User: Which surface of the GXWXG protein from Candidatus Kentron sp. FW does this antibody Fv cover?

Target: MSEKSVANFIEKCLSGDARQEDIDDFVEQWHEGDGGLPLNEYLGMTETEYSLWVTNPETLSIVIDNHRMVRSTIPRPPVSAIEGKGLRVAV

Starting design: VH: DVQLQESGPSLVKPSQTLSLTCSVTGDSVTSKAWSWIRKFPGNRLEYMGFVSRSGSTLYNPSLKSRISITRDTSKNQYYLDLNSVTTEDTATYYCANGLLYYWGQGTLVTVSA VL: DIVLTQSPATLSVTPGNSVSLSCRASQSISFGLHWYQQKSHESPRLLIKYTSQLESGIPSRFSGSGSGTDFTLSINSVETEDFGMYFCQQLYKRPYTFGGGTKLEIK

The two are predicted to dock like this:
Amino acid sequence: MSEKSVANFIEKCLSGDARQEDIDDFVEQWHEGDGGLPLNEYLGMTETEYSLWVTNPETLSIVIDNHRMVRSTIPRPPVSAIEGKGLRVAV
Amino acid sequence: DVQLQESGPSLVKPSQTLSLTCSVTGDSVTSKAWSWIRKFPGNRLEYMGFVSRSGSTLYNPSLKSRISITRDTSKNQYYLDLNSVTTEDTATYYCANGLLYYWGQGTLVTVSA
Amino acid sequence: DIVLTQSPATLSVTPGNSVSLSCRASQSISFGLHWYQQKSHESPRLLIKYTSQLESGIPSRFSGSGSGTDFTLSINSVETEDFGMYFCQQLYKRPYTFGGGTKLEIK
């Protein structure tokens, strides 16, 4: 996808380039696009996170914080790579 | 605090072009996508289309090539042109933001000989 | 096109009672269903976005639920200002479409 070089909503929140209240701007941009991604993927959310946000908008801050905590997790050693699957490498 | 206000003629003859203006205050016309919607007698609503932040447009296929949505950044306005109208285009026309969160007050346009 | 079917067409209720309005989509729209109220001679007013997100300034007696194809707007303890038309609308797939409406009227 040509958009793969562009940070999604969650990634921009983590880097400080967007605030959580900007989410409607990203949804609007999604409507302007060619429909190549489901909205949750465009926003950088799992299906579960998307369901939480749409059903209870106060959970958006929790969704973002969860990504922040996962991003900061130190990866497990290579022998334990299967146990570390789903953890983000701290940069 | 965004406000939208439709303006234009209330009566248009068949075969003419229906032209409406939406004046936007409290935001720039280029900062959001903007939509047109109409409500027919009998309470049926139809989404007509939008103009995006970049100036691209998307239209309801039901309007075929009769519809044009444009904007003027210097006046902070966007426009609806609907060509070759018939009496079936009689409706209340609304402008709204792209997500339809807030709407103008609407303007009734009657198409009659 | 995605057809949204609202039922009932008219719902008569005594103020103080609770009601539910139905909207059914002809195919799955996930959570992409929004609800509007329109009173006579007024523009539509957004009540609920994304099935269940109550819009700012809308009384908490309004709630929404559902997913996929079956959606419900609930009004707990209807008040006299709630009478009017209610429309569902999908912003999931182009062309975007509206339901035919439910008229909520005093019994």

Expert: It covers an acidic helix running from target Asp24 to Glu32, the loop after it, and a helical patch around target Tyr50 and Val54. The heavy chain mostly faces the acidic helix, while the light chain reaches the loop and the patch. Residues are numbered sequentially along each chain. All structures, and all verdicts on whether binding improves, weakens or holds, are computed rather than measured.

User: What does heavy-chain Lys32Gly/Leu99Arg do to the starting design?

Expert: The pair is predicted to be harmful. Lys32 in CDR-H1 forms a salt bridge with target Asp25, and Leu99 in CDR-H3 rests against target Asp24, Val27, Glu28 and His31. The variant has no reliable pose to explain the loss, and the starting design remains the current lead.

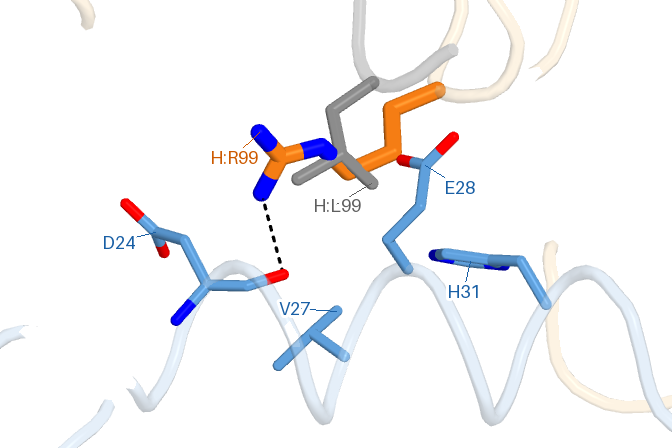
Heavy-chain Leu99Arg near target Asp24, Val27, Glu28 and His31, with the old side chain gray, the new one orange and target residues blue. Only one of the repeated predictions is pictured each time, with dashes for its possible hydrogen bonds; some don't hold up in repeat predictions, and the text doesn't count them.

User: What about heavy-chain Leu99Arg with light-chain Gly32Asp?

Expert: This pair is favored by the calculation and becomes the current lead. Arg99 still lies against target Val27 and His31, but adds salt bridges to Asp24 and Glu28 and a hydrogen bond to the Asp24 backbone. In CDR-L1, where glycine makes no lasting contact, Asp32 hydrogen-bonds to target Tyr50. Either replacement, or both, could supply the gain.

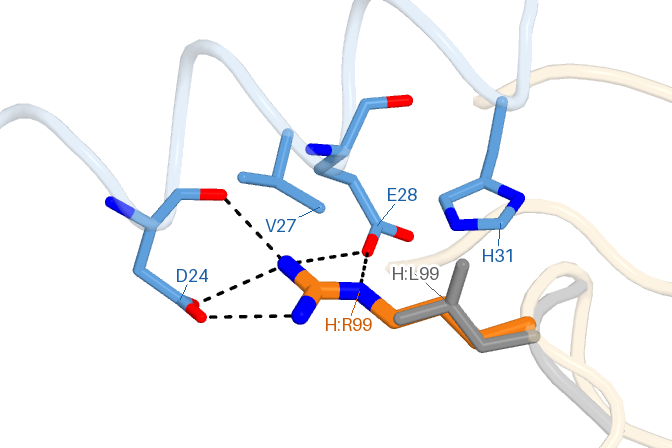
Heavy-chain Leu99Arg near target Asp24, Val27, Glu28 and His31, with the old binder overlaid on the new pose.

User: How does light-chain Tyr92Lys fare?

Expert: It is predicted to be very harmful. In the current lead, this CDR-L3 tyrosine sits against target Pro38. Lysine yields no trustworthy pose, but aromatic rings pair well with proline, and a flexible, charged side chain is probably a poor substitute.

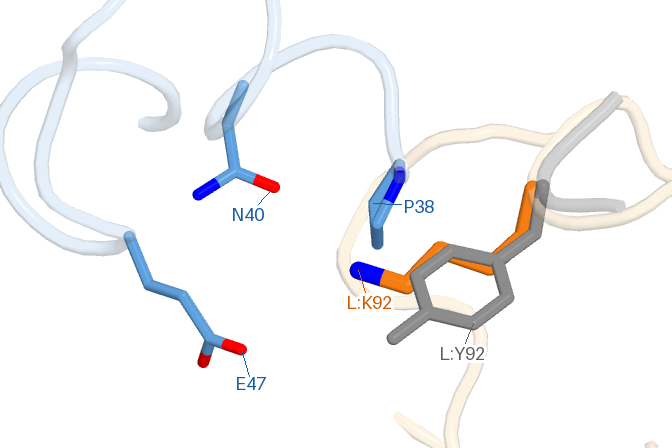
Light-chain Tyr92Lys near target Pro38, Asn40 and Glu47.

User: And light-chain Gln53Met/Arg94Ser?

Expert: The calculation strongly disfavors it. Gln53 in CDR-L2 hydrogen-bonds to the backbone of target Val54, and Arg94 in CDR-L3 to that of target Trp30, His31 and Gly33. The new pose is uncertain, though methionine's side chain cannot donate such bonds and serine lacks arginine's reach.

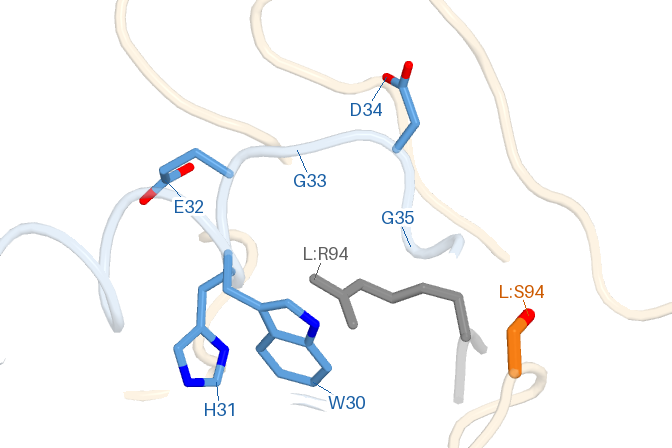
Light-chain Arg94Ser near target Trp30 through Gly35.

User: What happens with heavy-chain Arg99His?

Expert: It is predicted to be very harmful. Histidine is shorter and mostly uncharged, so it is unlikely to reproduce the salt bridges to target Asp24 and Glu28. Without a dependable pose, the actual cause stays open.

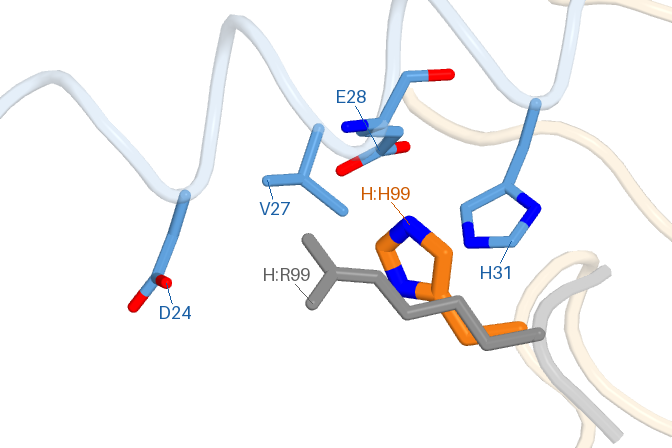
Heavy-chain Arg99His near target Asp24, Val27, Glu28 and His31.

User: How about heavy-chain Ala33His with light-chain Arg94Asn?

Expert: This variant is heavily disfavored. Ala33 in CDR-H1 sits against target Glu32, where a ring may not fit, and asparagine probably cannot span the target backbone as Arg94 does. No pose is firm enough to check either idea.

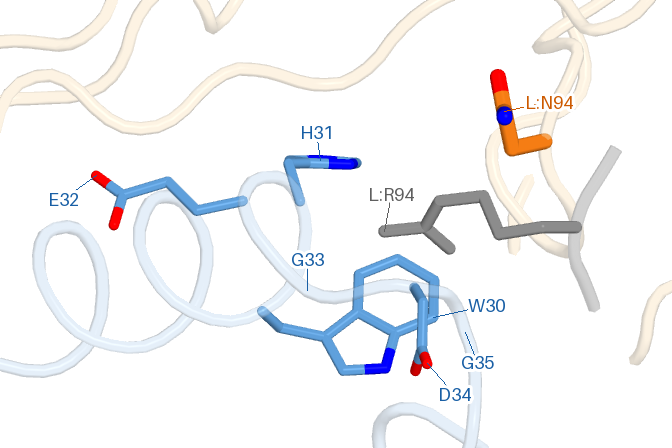
Light-chain Arg94Asn near target Trp30 through Gly35.

User: What does light-chain Leu91Ser do?

Expert: It is predicted to be helpful and joins the current lead. Leucine and serine alike only graze target Trp30 and His31 from CDR-L3, so direct contacts explain little. Light-chain Tyr50 gains a hydrogen bond to target His31, hinting that the smaller residue lets its neighbors settle differently.

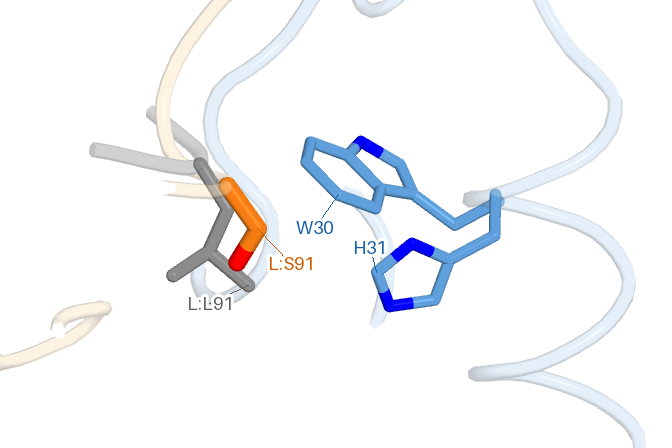
Light-chain Leu91Ser near target Trp30 and His31.

User: And heavy-chain Ala33Leu with light-chain Ser91Glu?

Expert: The calculation disfavors this by a wide margin. Both replacements enlarge small residues, Ala33 beside target Glu32 and Ser91 near target Trp30 and His31. Crowding or added negative charge could be responsible, but the pose is too uncertain to tell.

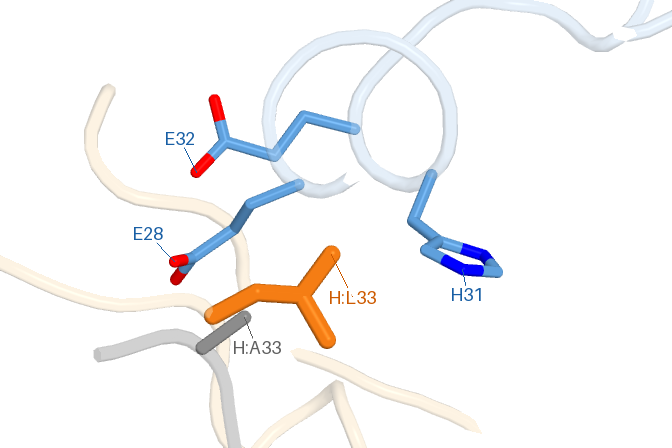
Heavy-chain Ala33Leu near target Glu28, His31 and Glu32.

User: What comes of heavy-chain Ser52Asn with light-chain Tyr96Phe?

Expert: The pair is favored, and both replacements enter the current lead. Asn52 in CDR-H2 keeps serine's contact with target Glu32 and adds a hydrogen bond to its backbone, which heavy-chain Ala33 now bonds with too. In CDR-L3, Phe96 gives up tyrosine's hydrogen bond to target His31 and nestles against Trp30 and His31, plausible partners for a nonpolar ring. Their separate contributions are unknown.

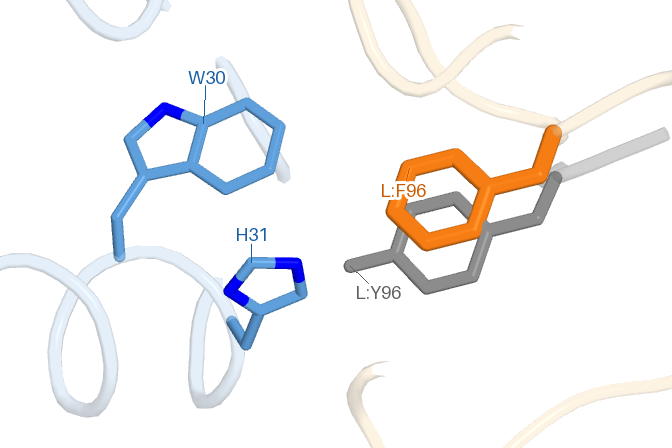
Light-chain Tyr96Phe near target Trp30 and His31.

User: What about heavy-chain Lys32Gly with light-chain Phe31Met/Ser52Val?

Expert: Together they are predicted to be helpful, and all three carry forward. Heavy-chain Lys32 by now only brushes the target, so glycine sacrifices little. Met31 in CDR-L1 covers target Ser51 and Val54 as phenylalanine does. Val52 in CDR-L2 turns serine's glancing contact into packing against target Thr55, a possible source of the gain.

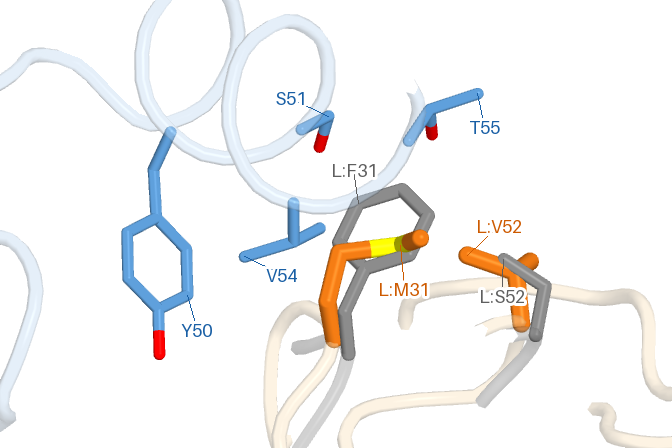
Light-chain Phe31Met/Ser52Val near target Tyr50, Ser51, Val54 and Thr55.

User: How does heavy-chain Asn52Gly/Arg99Tyr with light-chain Tyr92Phe fare?

Expert: It is predicted to be very harmful. Gly52 loses hold of target Glu32, and the backbone hydrogen bonds there from heavy-chain Ala33 and Arg53 also vanish. Tyr99 lies along the helix and bonds to the target Glu28 backbone, but forms no salt bridges. Phe92 keeps the contact with target Pro38, so the heavy-chain replacements seem the likelier cause.

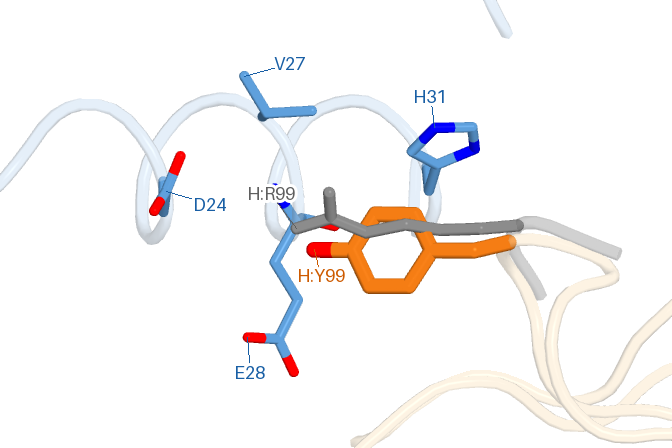
Heavy-chain Arg99Tyr near target Asp24, Val27, Glu28 and His31.

User: And light-chain Met31Tyr/Arg94Ser?

Expert: This is strongly disfavored by the calculation. Tyr31 retains target Ser51 and Val54 and adds Thr55. Ser94, however, loses arginine's hydrogen bonds to the backbone of target His31 and Gly33 and scarcely reaches Asp34, which probably matters more.

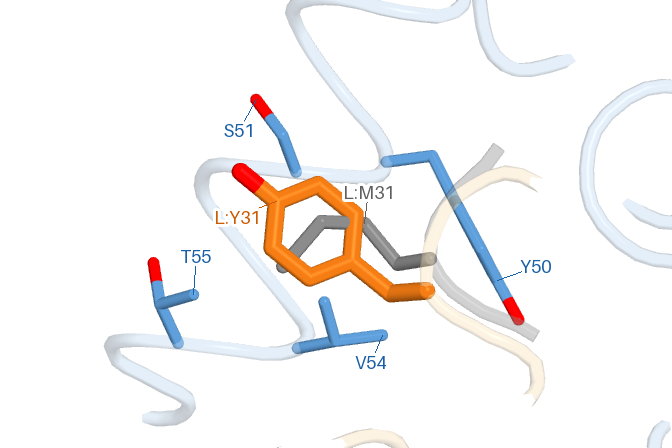
Light-chain Met31Tyr near target Tyr50, Ser51, Val54 and Thr55.

User: What does heavy-chain Gly98Asn with light-chain Asp32Ile/Tyr50Arg do?

Expert: The predicted effect is very harmful. Asn98 in CDR-H3 gains a hydrogen bond to the target His31 backbone, but Ile32 cannot keep aspartate's bond to target Tyr50. Light-chain Arg50 in CDR-L2 trades target Leu39 for Trp53, placing a charge against nonpolar residues. Backbone bonds to target Asp24 and Glu32 disappear as well, so the damage may have several sources.

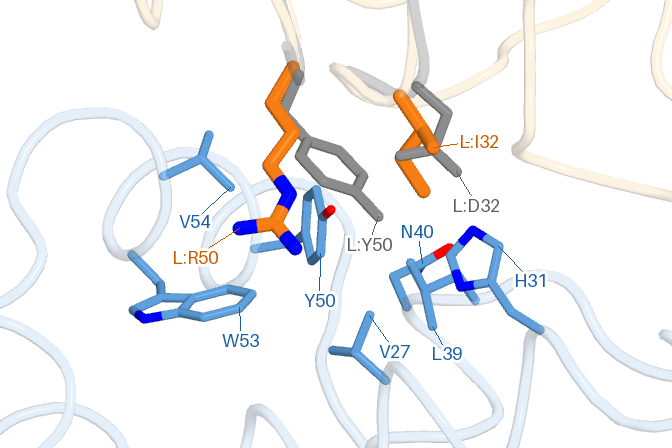
Light-chain Tyr50Arg/Asp32Ile near target Leu39, Tyr50, Trp53 and Val54.

User: How about heavy-chain Phe50Ser with light-chain Ser91Asp?

Expert: The calculation disfavors it. Phe50 in CDR-H2 leans on target Glu32, a contact the small serine does not keep. Asp91, like serine, hardly meets the target, while light-chain Phe96 loses contact with target His31. The lost packing may account for the decline.

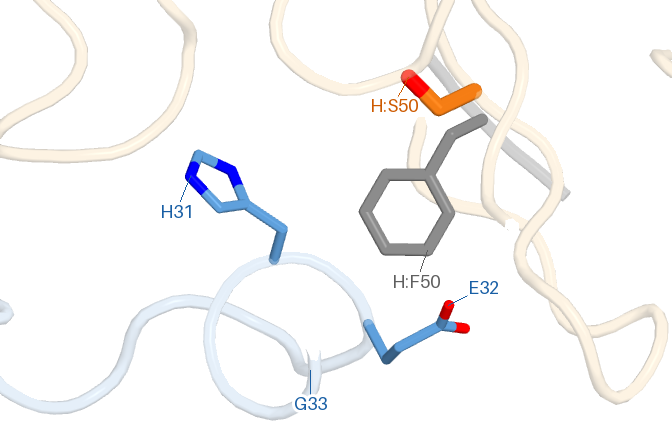
Heavy-chain Phe50Ser near target His31, Glu32 and Gly33.

User: What happens with heavy-chain Arg99Pro?

Expert: It is predicted to be harmless, about level with the current lead, which keeps arginine. Proline touches only target His31, giving up the salt bridges to Asp24 and Glu28, so the contacts do not explain the result. Its rigidity may compensate by steadying the loop. Those salt bridges appear not to be indispensable.

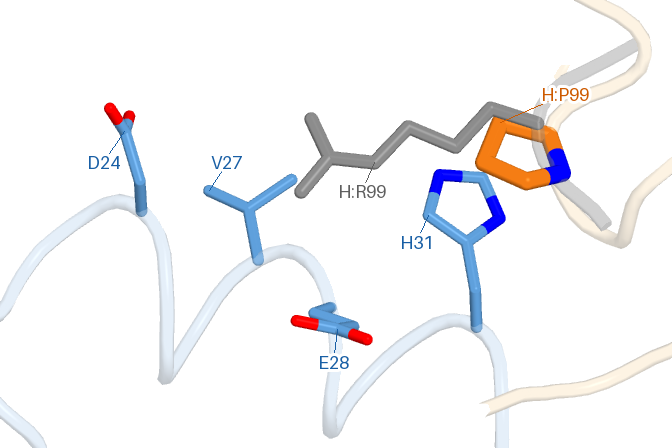
Heavy-chain Arg99Pro near target Asp24, Val27, Glu28 and His31.

User: And heavy-chain Asn52Ser with light-chain Val52Ala/Phe96Tyr?

Expert: This variant is heavily disfavored. Heavy-chain Ser52 loses the hydrogen bond to the target Glu32 backbone, and light-chain Ala52 no longer reaches target Thr55. Tyr96 regains its bond to target His31 at the expense of packing against Trp30 and His31. The restored bond apparently cannot offset the combined losses.

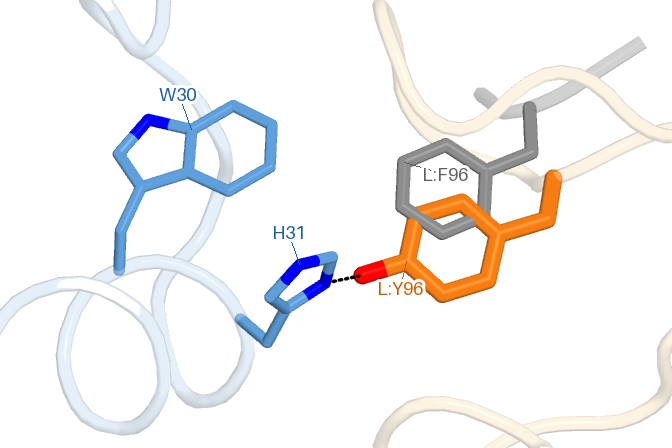
Light-chain Phe96Tyr near target Trp30 and His31.

User: What about heavy-chain Arg99Lys with light-chain Gln53Tyr?

Expert: The pair is predicted to be very harmful. Lys99 keeps the salt bridge to target Glu28 and contact with His31, but lets go of Asp24 and Val27. Tyr53 loses glutamine's hydrogen bond to the target Val54 backbone and finds no stable contact. Since proline is tolerated at heavy-chain position 99, the missing Asp24 bonds alone may not explain this.

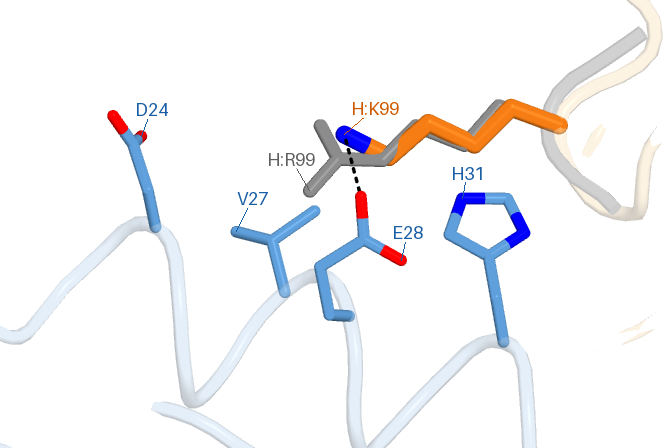
Heavy-chain Arg99Lys near target Asp24, Val27, Glu28 and His31.

User: Which design comes out best overall?

Expert: It carries heavy-chain Lys32Gly/Ser52Asn/Leu99Arg and light-chain Phe31Met/Gly32Asp/Ser52Val/Leu91Ser/Tyr96Phe. It is predicted to bind far better than the starting design, with a confidently modelled interface.

Final design: VH: DVQLQESGPSLVKPSQTLSLTCSVTGDSVTSGAWSWIRKFPGNRLEYMGFVNRSGSTLYNPSLKSRISITRDTSKNQYYLDLNSVTTEDTATYYCANGRLYYWGQGTLVTVSA VL: DIVLTQSPATLSVTPGNSVSLSCRASQSISMDLHWYQQKSHESPRLLIKYTVQLESGIPSRFSGSGSGTDFTLSINSVETEDFGMYFCQQSYKRPFTFGGGTKLEIK

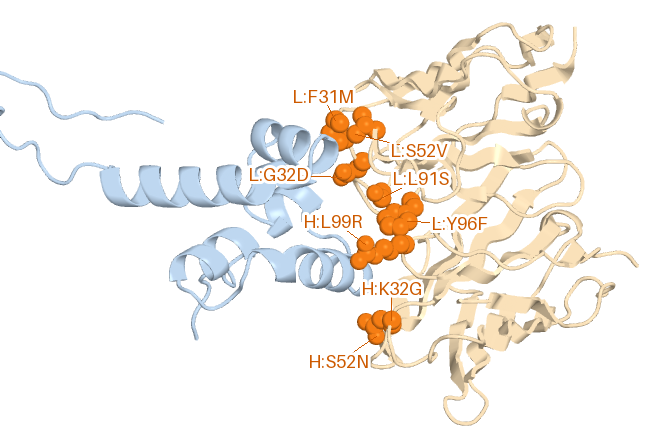
The whole final complex, with the target pale blue, the binder pale orange and side chains that differ from the start as orange spheres.

User: So what does this target want from a binder?

Expert: The predictions favor positive charge and hydrogen-bond donors along the acidic helix and its loop. Heavy-chain Arg99 serves target Asp24 and Glu28, though proline does about as well, while heavy-chain Phe50, Asn52 and Arg53 gather around target Glu32. Light-chain Arg94 reaches the backbone of target His31 and Gly33.

Elsewhere they favor close packing: light-chain Phe96 against target Trp30 and His31, a ring at light-chain position 92 against target Pro38, and light-chain Met31, Tyr50 and Val52 across target Leu39, Ser51, Val54 and Thr55. Light-chain Asp32 and Gln53 add hydrogen bonds to target Tyr50 and the Val54 backbone.

The clearest things to avoid are histidine at heavy-chain position 99 and lysine at light-chain position 92, each strongly disfavored alone. On evidence from combined replacements only, the predictions also favor keeping heavy-chain position 33 small, light-chain position 91 small and neutral, and light-chain Arg94 and Gln53 intact.